# Mutations in a minibinder against a Fluviicola DUF4252 protein

The binder covers a patch of the DUF4252 domain-containing protein from Fluviicola made up of a largely nonpolar helix face, the C-terminal tail and several acidic side chains around the edge. Every structure and outcome described here is computed, and none is measured.

Target sequence: MKILIFVLIAFSSLTAYSQLDRKSIYNALASESKETVQKQLDELQKLKESSEVKAFKGALTMKAAQFEKTAKDKLALFNSGKKVLETEIKSNDENVEYRFLRLLIQENAPKQLKYDGNITEDAASIMIGYGKLKESTKTALETYAKKSASLKELF

Starting binder: GEAEREKRLKELRILIEALEKALRGDEDFEVVAAIAAALSGPGVVTPFVSFIKRRRGSKDGNYSFIRAIIEVLRREMERLEKQ

Modelled complex:
């Protein structure tokens, strides 16, 4: 009895580390705090690698680029995150949440980065696949849509 | 299952055809909205129906976005056909 309870508690702790906290991730994506974004990158680093973990790391890495001091470091970090997210989208082209992540970044990226080529495509995918999204993602999407040029008319 | 997959393929084909007709002027976007509502249920359809309704009576709407919608639906059909 006591040994089994201890194992369940320990297993629950490991299970908690293996779960994505979407609410916190989307709060970080909406945040202007370097500390908030870095905390979520650190939490994602602790999780077992998966397509979802990679996609969220890619998006948060591109978000974090704004906190770098030099243009060289901003670009290096941005390109690193972009490569990761684009790889996961290419391998999972049906995944609506990854397209929402890309749309979030592309609509807010500095124009000089020219990372804005998929907004129409991704907005259409998001609209059609809205019902497939997890509830926490729907909440983040509805909040963001209020200020989104491409999603504002749709939601 | 197989029956559910075949039903979804048929539904997607009907909706794509209606959208293509509307782009050519052969069908009203109001009819497209009714077809979408009938096929998808209220929870999934709301953003799509709202967008289509805003285009009713307009021949010069944003057709690039509607073409993007058709491409999303075609990709879903292709995925289902390969299952």

The 83-residue binder engages through helix 3, which meets target Met127, Tyr130 and the tail, and helix 4, which runs along target Thr120 to Ile128 and reaches Asp93. Below, residues numbered up to 83 are the binder's and higher numbers are the target's. Each design is compared with its parent sequence, the best one up to that point.

## V45S + E71K

The V45S + E71K mutations boost predicted affinity for the target, and both are carried forward. Loop position 45 has no lasting contact with either side chain. Glu71 in helix 4 also has none, whereas Lys71 lies against target Glu121 and forms a salt bridge. This charge pairing is the likely benefit, although the mutations are not tested separately.

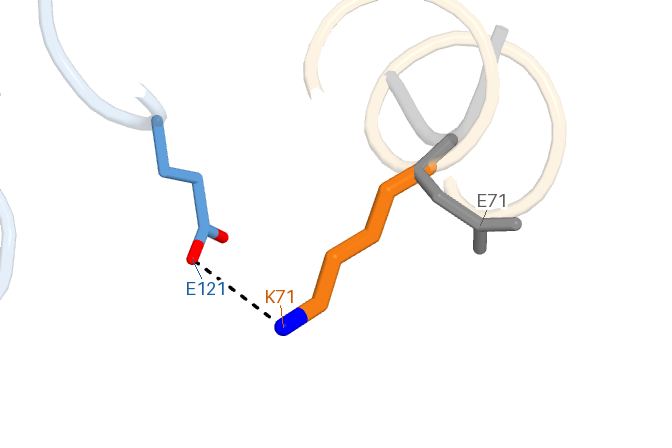
E71K beside target Glu121, with the old side chain gray, the new one orange and the target residue blue. The close-ups each come from a single predicted structure, whose polar contacts are dashed; the discussion ignores those that don't recur across predictions.

## P47G + R75H

Against the parent sequence, P47G + R75H likely loses on binding and is dropped. Pro47 rests on target Tyr130 and Phe155, but glycine only grazes Leu154. His75 hydrogen-bonds to target Asp93 and avoids the like charge of Arg99, yet gives up the salt bridge from Arg75 to Glu121. Either loss could outweigh the gains, which include an Arg55 salt bridge to target Glu153.

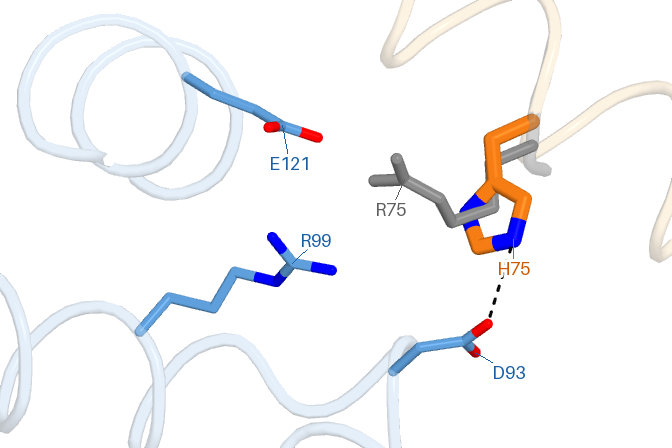
R75H with target Asp93, Arg99 and Glu121.

## A68E + V72I

The binder with A68E + V72I is expected to bind far less avidly than the parent sequence. Ala68 sits against target Thr120, and glutamate here brings a negative charge close to Glu121, which loses its salt bridge with Lys71. Ile72 keeps the partners of valine, but Leu73 leaves target Ile128. Charge repulsion is a plausible cause, perhaps with added crowding.

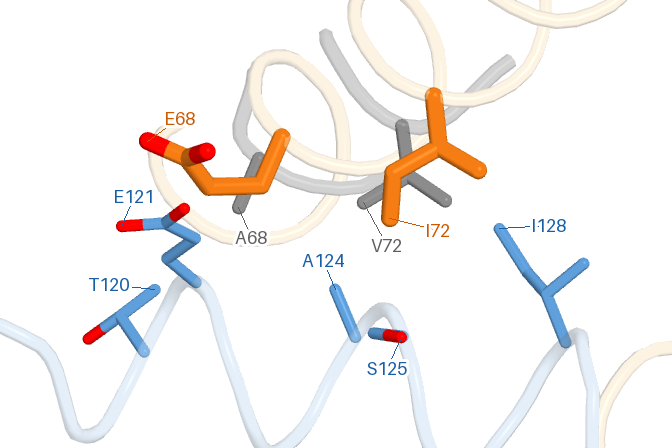
A68E + V72I with target Thr120, Glu121, Ala124, Ser125 and Ile128.

## F51Y + F65M

With F51Y + F65M, computed binding comes out stronger, and this design becomes the parent sequence. Tyr51 retains the contacts of phenylalanine with target Met127 and Leu154. Met65 exchanges target Ala123 for Thr120 while keeping Ala124, Met127 and Leu154, and Phe48 now reaches Ile128. Flexible methionine may fit this nonpolar surface better, but either mutation could be responsible.

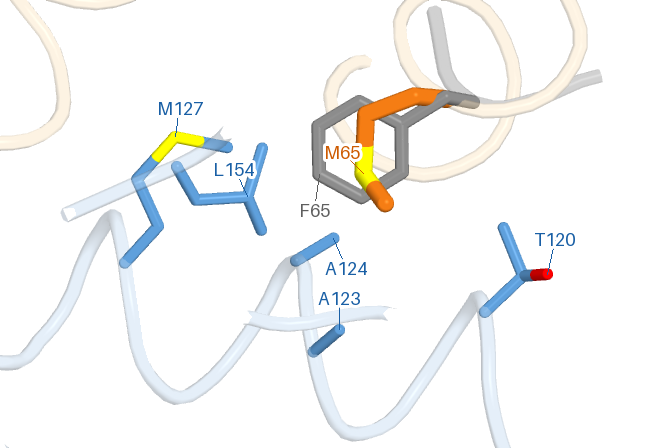
F65M with target Thr120, Ala123, Ala124, Met127 and Leu154.

## F48I + V72T

Here F48I + V72T lowers predicted binding. Ile48 keeps target Met127 but falls short of Ile128. Thr72, similar to valine in shape but polar, holds Ile128 and loses Ala124 and Ser125. The Lys71 salt bridge also disappears. Thinner nonpolar coverage of the target helix probably accounts for the decline.

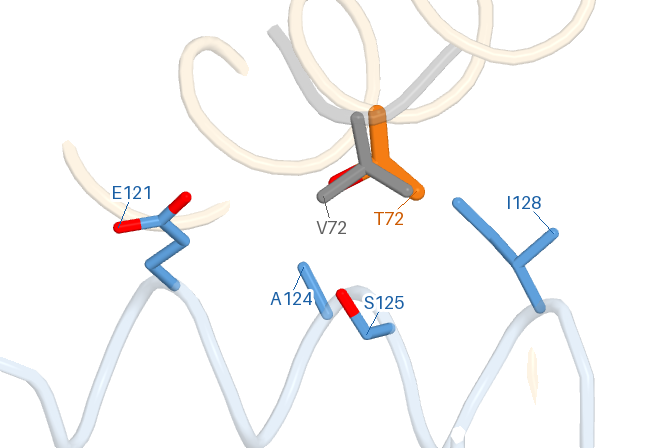
V72T with target Glu121, Ala124, Ser125 and Ile128.

## P47Y + R79S

The pair P47Y + R79S matches the parent sequence in modelled binding and is not adopted. Tyr47 lies on target Tyr130 and Phe155 as proline does. Ser79 loses the salt bridge to Asp93 and the contact with Glu94, and Met65 parts from Met127. These losses may be minor, or the larger ring may offset them.

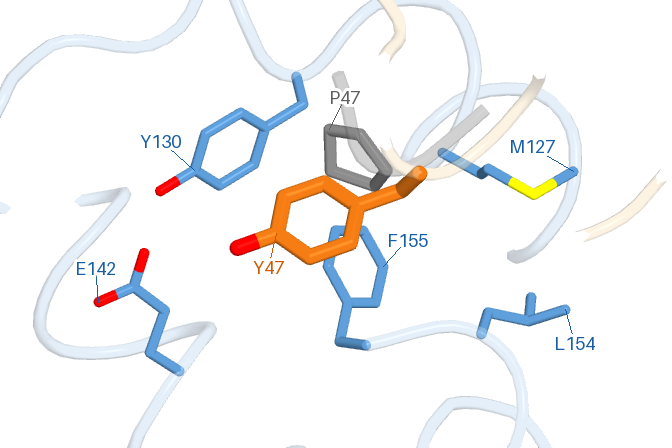
P47Y with target Met127, Tyr130, Leu154 and Phe155.

## F48H + R54K

The F48H + R54K mutations leave predicted affinity about unchanged, so the parent sequence stands. In helix 3, His48 touches target Met127 and Ile128 as phenylalanine does, and Lys54 preserves the hydrogen bond to the Glu153 backbone. The conserved contacts are consistent with the tie.

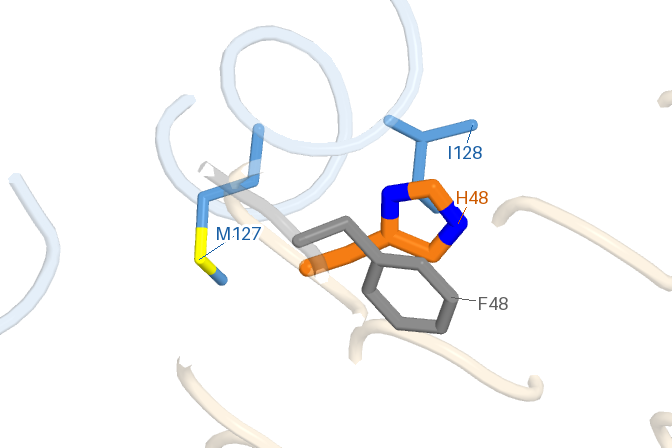
F48H with target Met127 and Ile128.

## M65Q + L73Y

Against the parent sequence, M65Q + L73Y likely ties on binding and is set aside. Gln65 loses target Ala124 but stays on Met127 and Leu154 and hydrogen-bonds to the Thr120 backbone. Ile69 picks up Ala124, and Tyr73 takes the place of leucine against Ile128. The exchanges appear to balance.

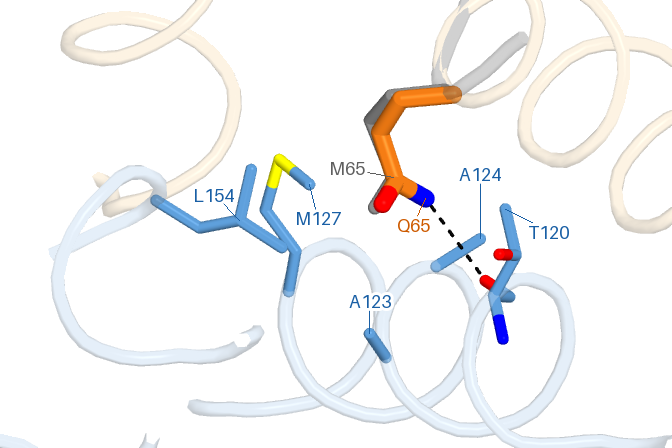
M65Q with target Thr120, Ala124, Met127 and Leu154.

## F48H + R75K

The binder with F48H + R75K is predicted to bind less avidly than the parent sequence. His48 again meets target Met127 and Ile128, and Ser45 gains Tyr130, but Lys75 only brushes Glu121, where arginine forms a salt bridge. The missing bridge may contribute, though a cost from the more polar histidine cannot be excluded.

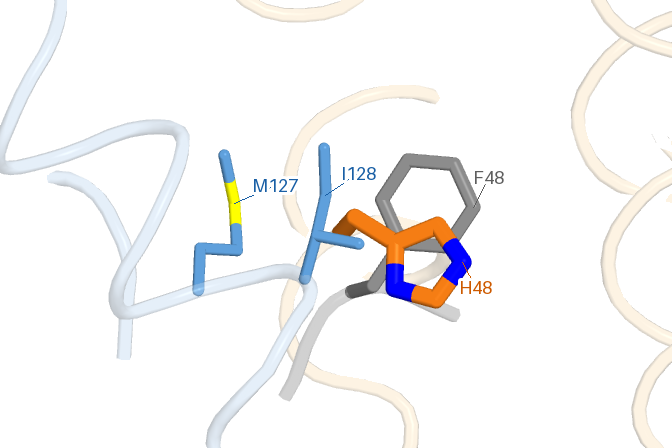
F48H beside target Met127 and Ile128.

## I69Y + V72N

With I69Y + V72N, modelled binding comes out far weaker than for the parent sequence. Tyr69, in the middle of helix 4, still contacts target Met127 and Ile128, while Phe48 loses Ile128. Asn72 hydrogen-bonds to the Glu121 backbone but leaves Ala124. A bulky ring and a polar amide probably suit this close nonpolar contact poorly.

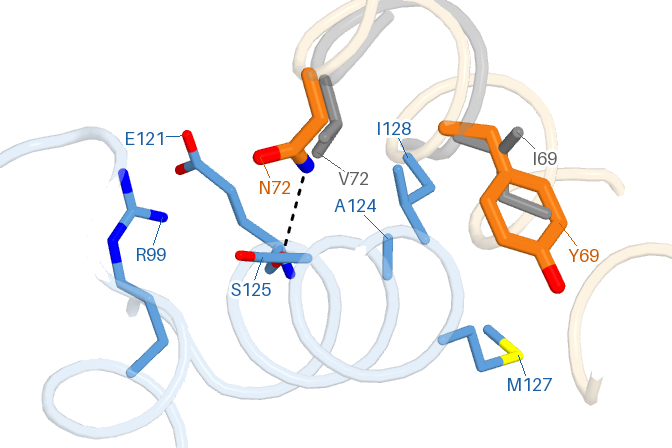
I69Y + V72N with target Glu121, Ala124, Ser125, Met127 and Ile128.

## R54I + M65R

Here R54I + M65R lowers computed binding. Ile54 touches target Glu153, but its side chain cannot donate the hydrogen bond. Arg65 bonds to the Ser150 backbone and abandons Thr120, Ala124, Met127 and Leu154. The new bond seems a poor exchange for these losses, even with Ile69 reaching Ala124.

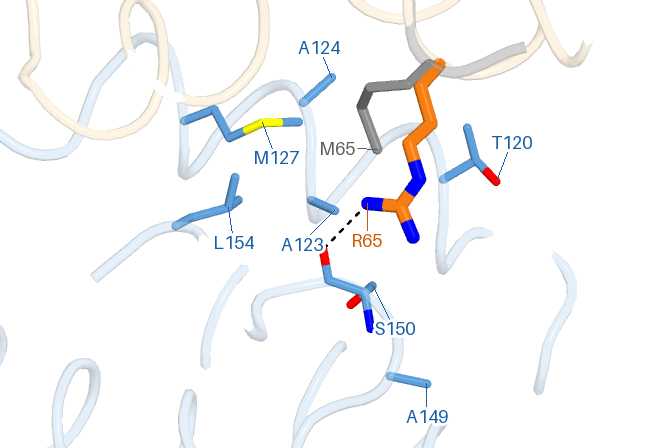
M65R with target Thr120, Ala124, Met127, Ser150 and Leu154.

## I69Y + L73K

The pair I69Y + L73K falls far below the parent sequence in predicted binding. Both positions keep their partners, but Phe48 loses target Ile128, Val72 loses Ala124, and Lys71 sits less closely on Glu121. Both Tyr69 designs fare very poorly, suggesting that the ring disturbs its neighbours, although Lys73 also places a charge beside nonpolar Ile128.

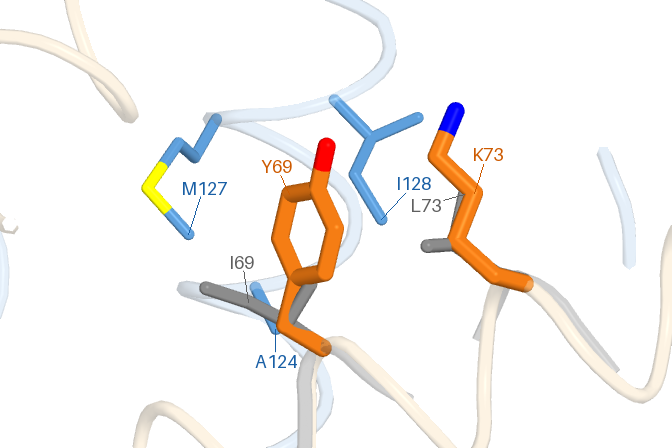
I69Y + L73K with target Ala124, Met127 and Ile128.

## R56I + I69L

The R56I + I69L mutations boost predicted affinity and enter the parent sequence. Loop position 56 has no stable contact before or after. Leu69 adds target Ala124 to Met127 and Ile128. Ser50 now meets Leu154 and hydrogen-bonds to its backbone, and Arg54 trades its backbone bond with Glu153 for a salt bridge. Phe48 slips off Ile128, and Lys71 loosens against Glu121. Leucine's different branching may seat the helices better, but an indirect effect of Ile56 remains possible.

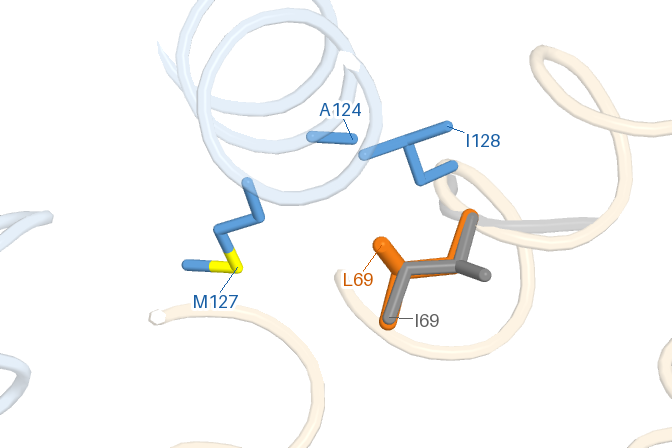
I69L with target Ala124, Met127 and Ile128.

## S64K + E76I

Against the new parent sequence, S64K + E76I likely ties on binding and is not kept. Lys64 lies against target Thr120, which serine only skims, while position 76 stays at the fringe of Ile128. Both helix 4 sites appear peripheral.

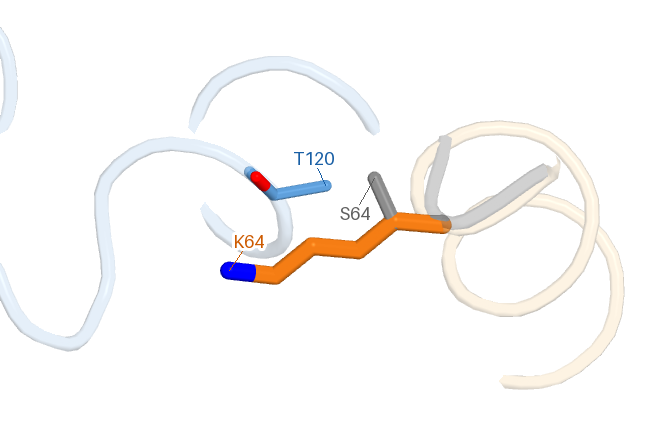
S64K with target Thr120.

## A68M + R79Y

The binder with A68M + R79Y is expected to bind less avidly than the parent sequence. Met68 spreads from target Thr120 onto Glu121 and Ala124, while Lys71 loses its salt bridge and Val72 loses Ala124. Tyr79 keeps Glu94 but cannot pair with the charge of Asp93. Although Arg75 gains a hydrogen bond to Ser125, crowding at position 68 and the lost bridges plausibly dominate.

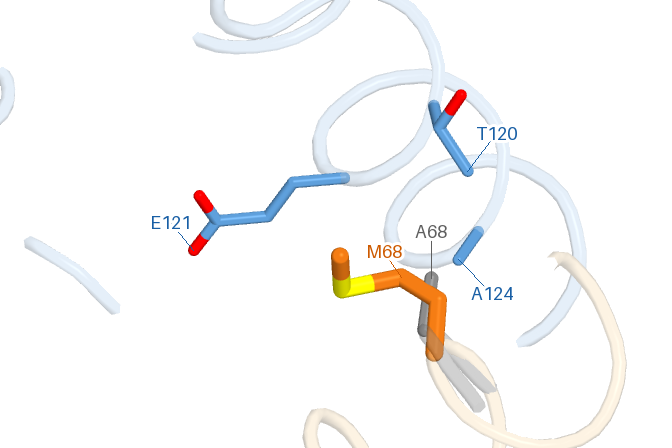
A68M with target Thr120, Glu121 and Ala124.

## K7S + R75K

With K7S + R75K, computed binding comes out about equal, and the parent sequence is retained. Position 7 in helix 1 makes no persistent target contact. Neither does Lys75, and both positions 71 and 75 lose their salt bridges to target Glu121. Relief of repulsion from Arg99 may compensate, but the contacts do not fully explain the tie.

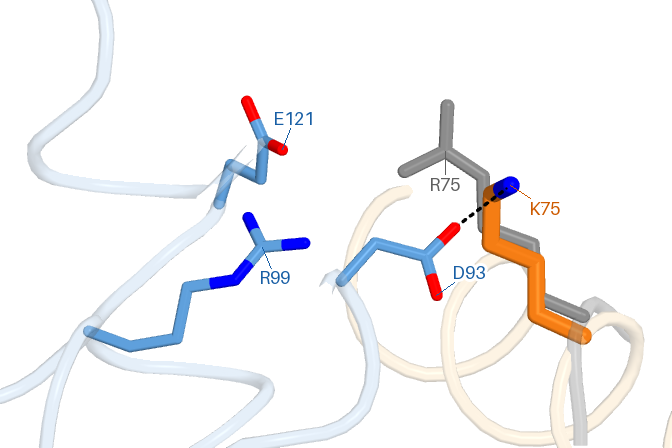
R75K with target Asp93, Arg99 and Glu121.

## D28T + S64K

Here D28T + S64K keeps predicted binding steady and is not carried forward. Loop position 28 stays off the interface, and Lys64 again rests on target Thr120. The Lys71 salt bridge is lost without evident cost, so it seems dispensable in this background.

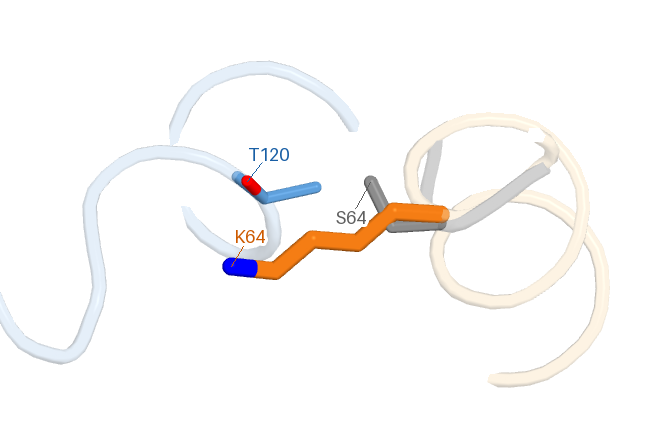
S64K beside target Thr120.

## F48H + S64K

The pair F48H + S64K greatly underperforms the parent sequence in modelled binding. His48 keeps target Met127 and Lys64 meets Thr120, but Pro47 loses Met127 and Tyr130, and Ser50 loses its hydrogen bond to Leu154. Because S64K is tolerated in other pairs, histidine is the likelier cause, perhaps by unsettling helix 3.

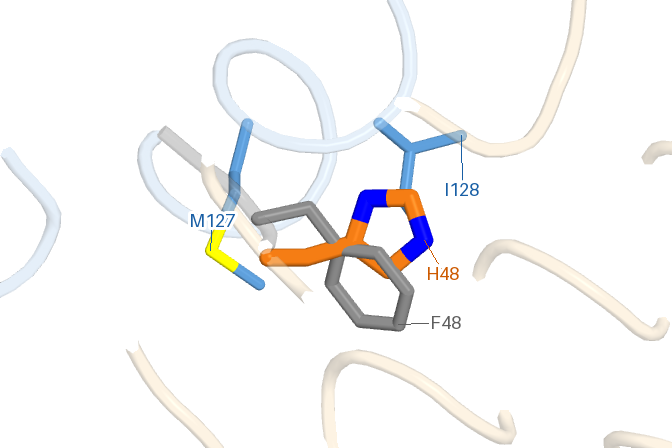
F48H near target Met127 and Ile128.

## F48H + R75K on the later parent sequence

The F48H + R75K mutations severely compromise predicted affinity. His48 adds target Ile128 and a hydrogen bond to the Met127 backbone, and Lys75 pairs with Asp93 instead of Glu121. Pro47 gains Leu154, but Ser50 loses it entirely. As R75K is tolerated alongside K7S, histidine is again implicated. Its earlier tie alongside R54K suggests that the cost depends on the surrounding sequence.

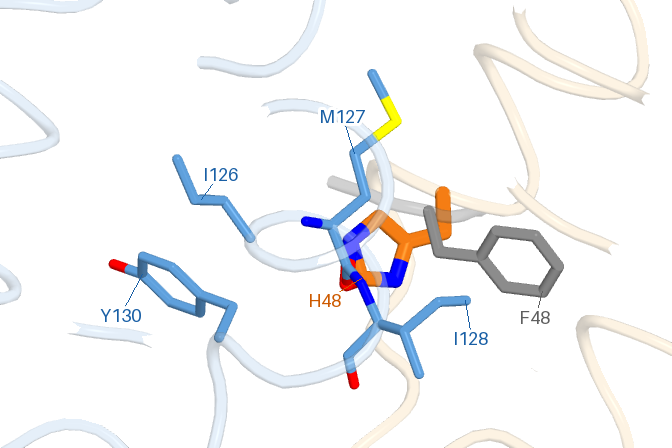
F48H with target Ile126, Met127, Ile128 and Tyr130.

## V45S + F51Y + R56I + F65M + I69L + E71K

The best design overall arises at the R56I + I69L step and also carries V45S + E71K and F51Y + F65M. Its predicted binding is far better than that of the starting binder, and its interface is modelled with confidence.

Final binder: GEAEREKRLKELRILIEALEKALRGDEDFEVVAAIAAALSGPGVSTPFVSYIKRRIGSKDGNYSMIRALIKVLRREMERLEKQ

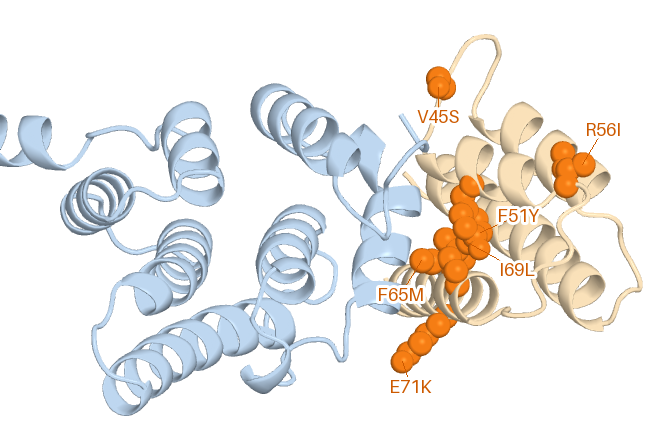
The final complex, with the target pale blue, the binder pale orange and the mutated side chains as orange spheres.

## What this target wants from a binder

The predictions favor a closely fitted nonpolar core over target Ala124, Met127 and Ile128. Binder helix 4 supplies Met65, Leu69, Val72 and Leu73, with a small alanine at 68. Gln65 and Tyr73 are tolerated together. On helix 3, the predictions favor a ring at 47, proline or tyrosine, against target Tyr130 and Phe155, with Phe48 and Tyr51 on Met127.

At the edges, the favored design uses Ser50 and Arg54 to hydrogen-bond to the backbone of the target's tail. Its positive side chains face the target's acids, with Arg54 at Glu153, Lys71 and Arg75 at Glu121, and Arg79 at Asp93. Several of these salt bridges can be lost in designs that tie, so they appear more negotiable than the core.

The predictions disfavor designs with glycine at 47, isoleucine or histidine at 48, arginine at 65, a large or acidic residue at 68, tyrosine at 69, a polar residue at 72 or lysine at 73, though each is inferred from paired mutations. An added hydrogen bond seldom appears to repay disturbed packing on this surface.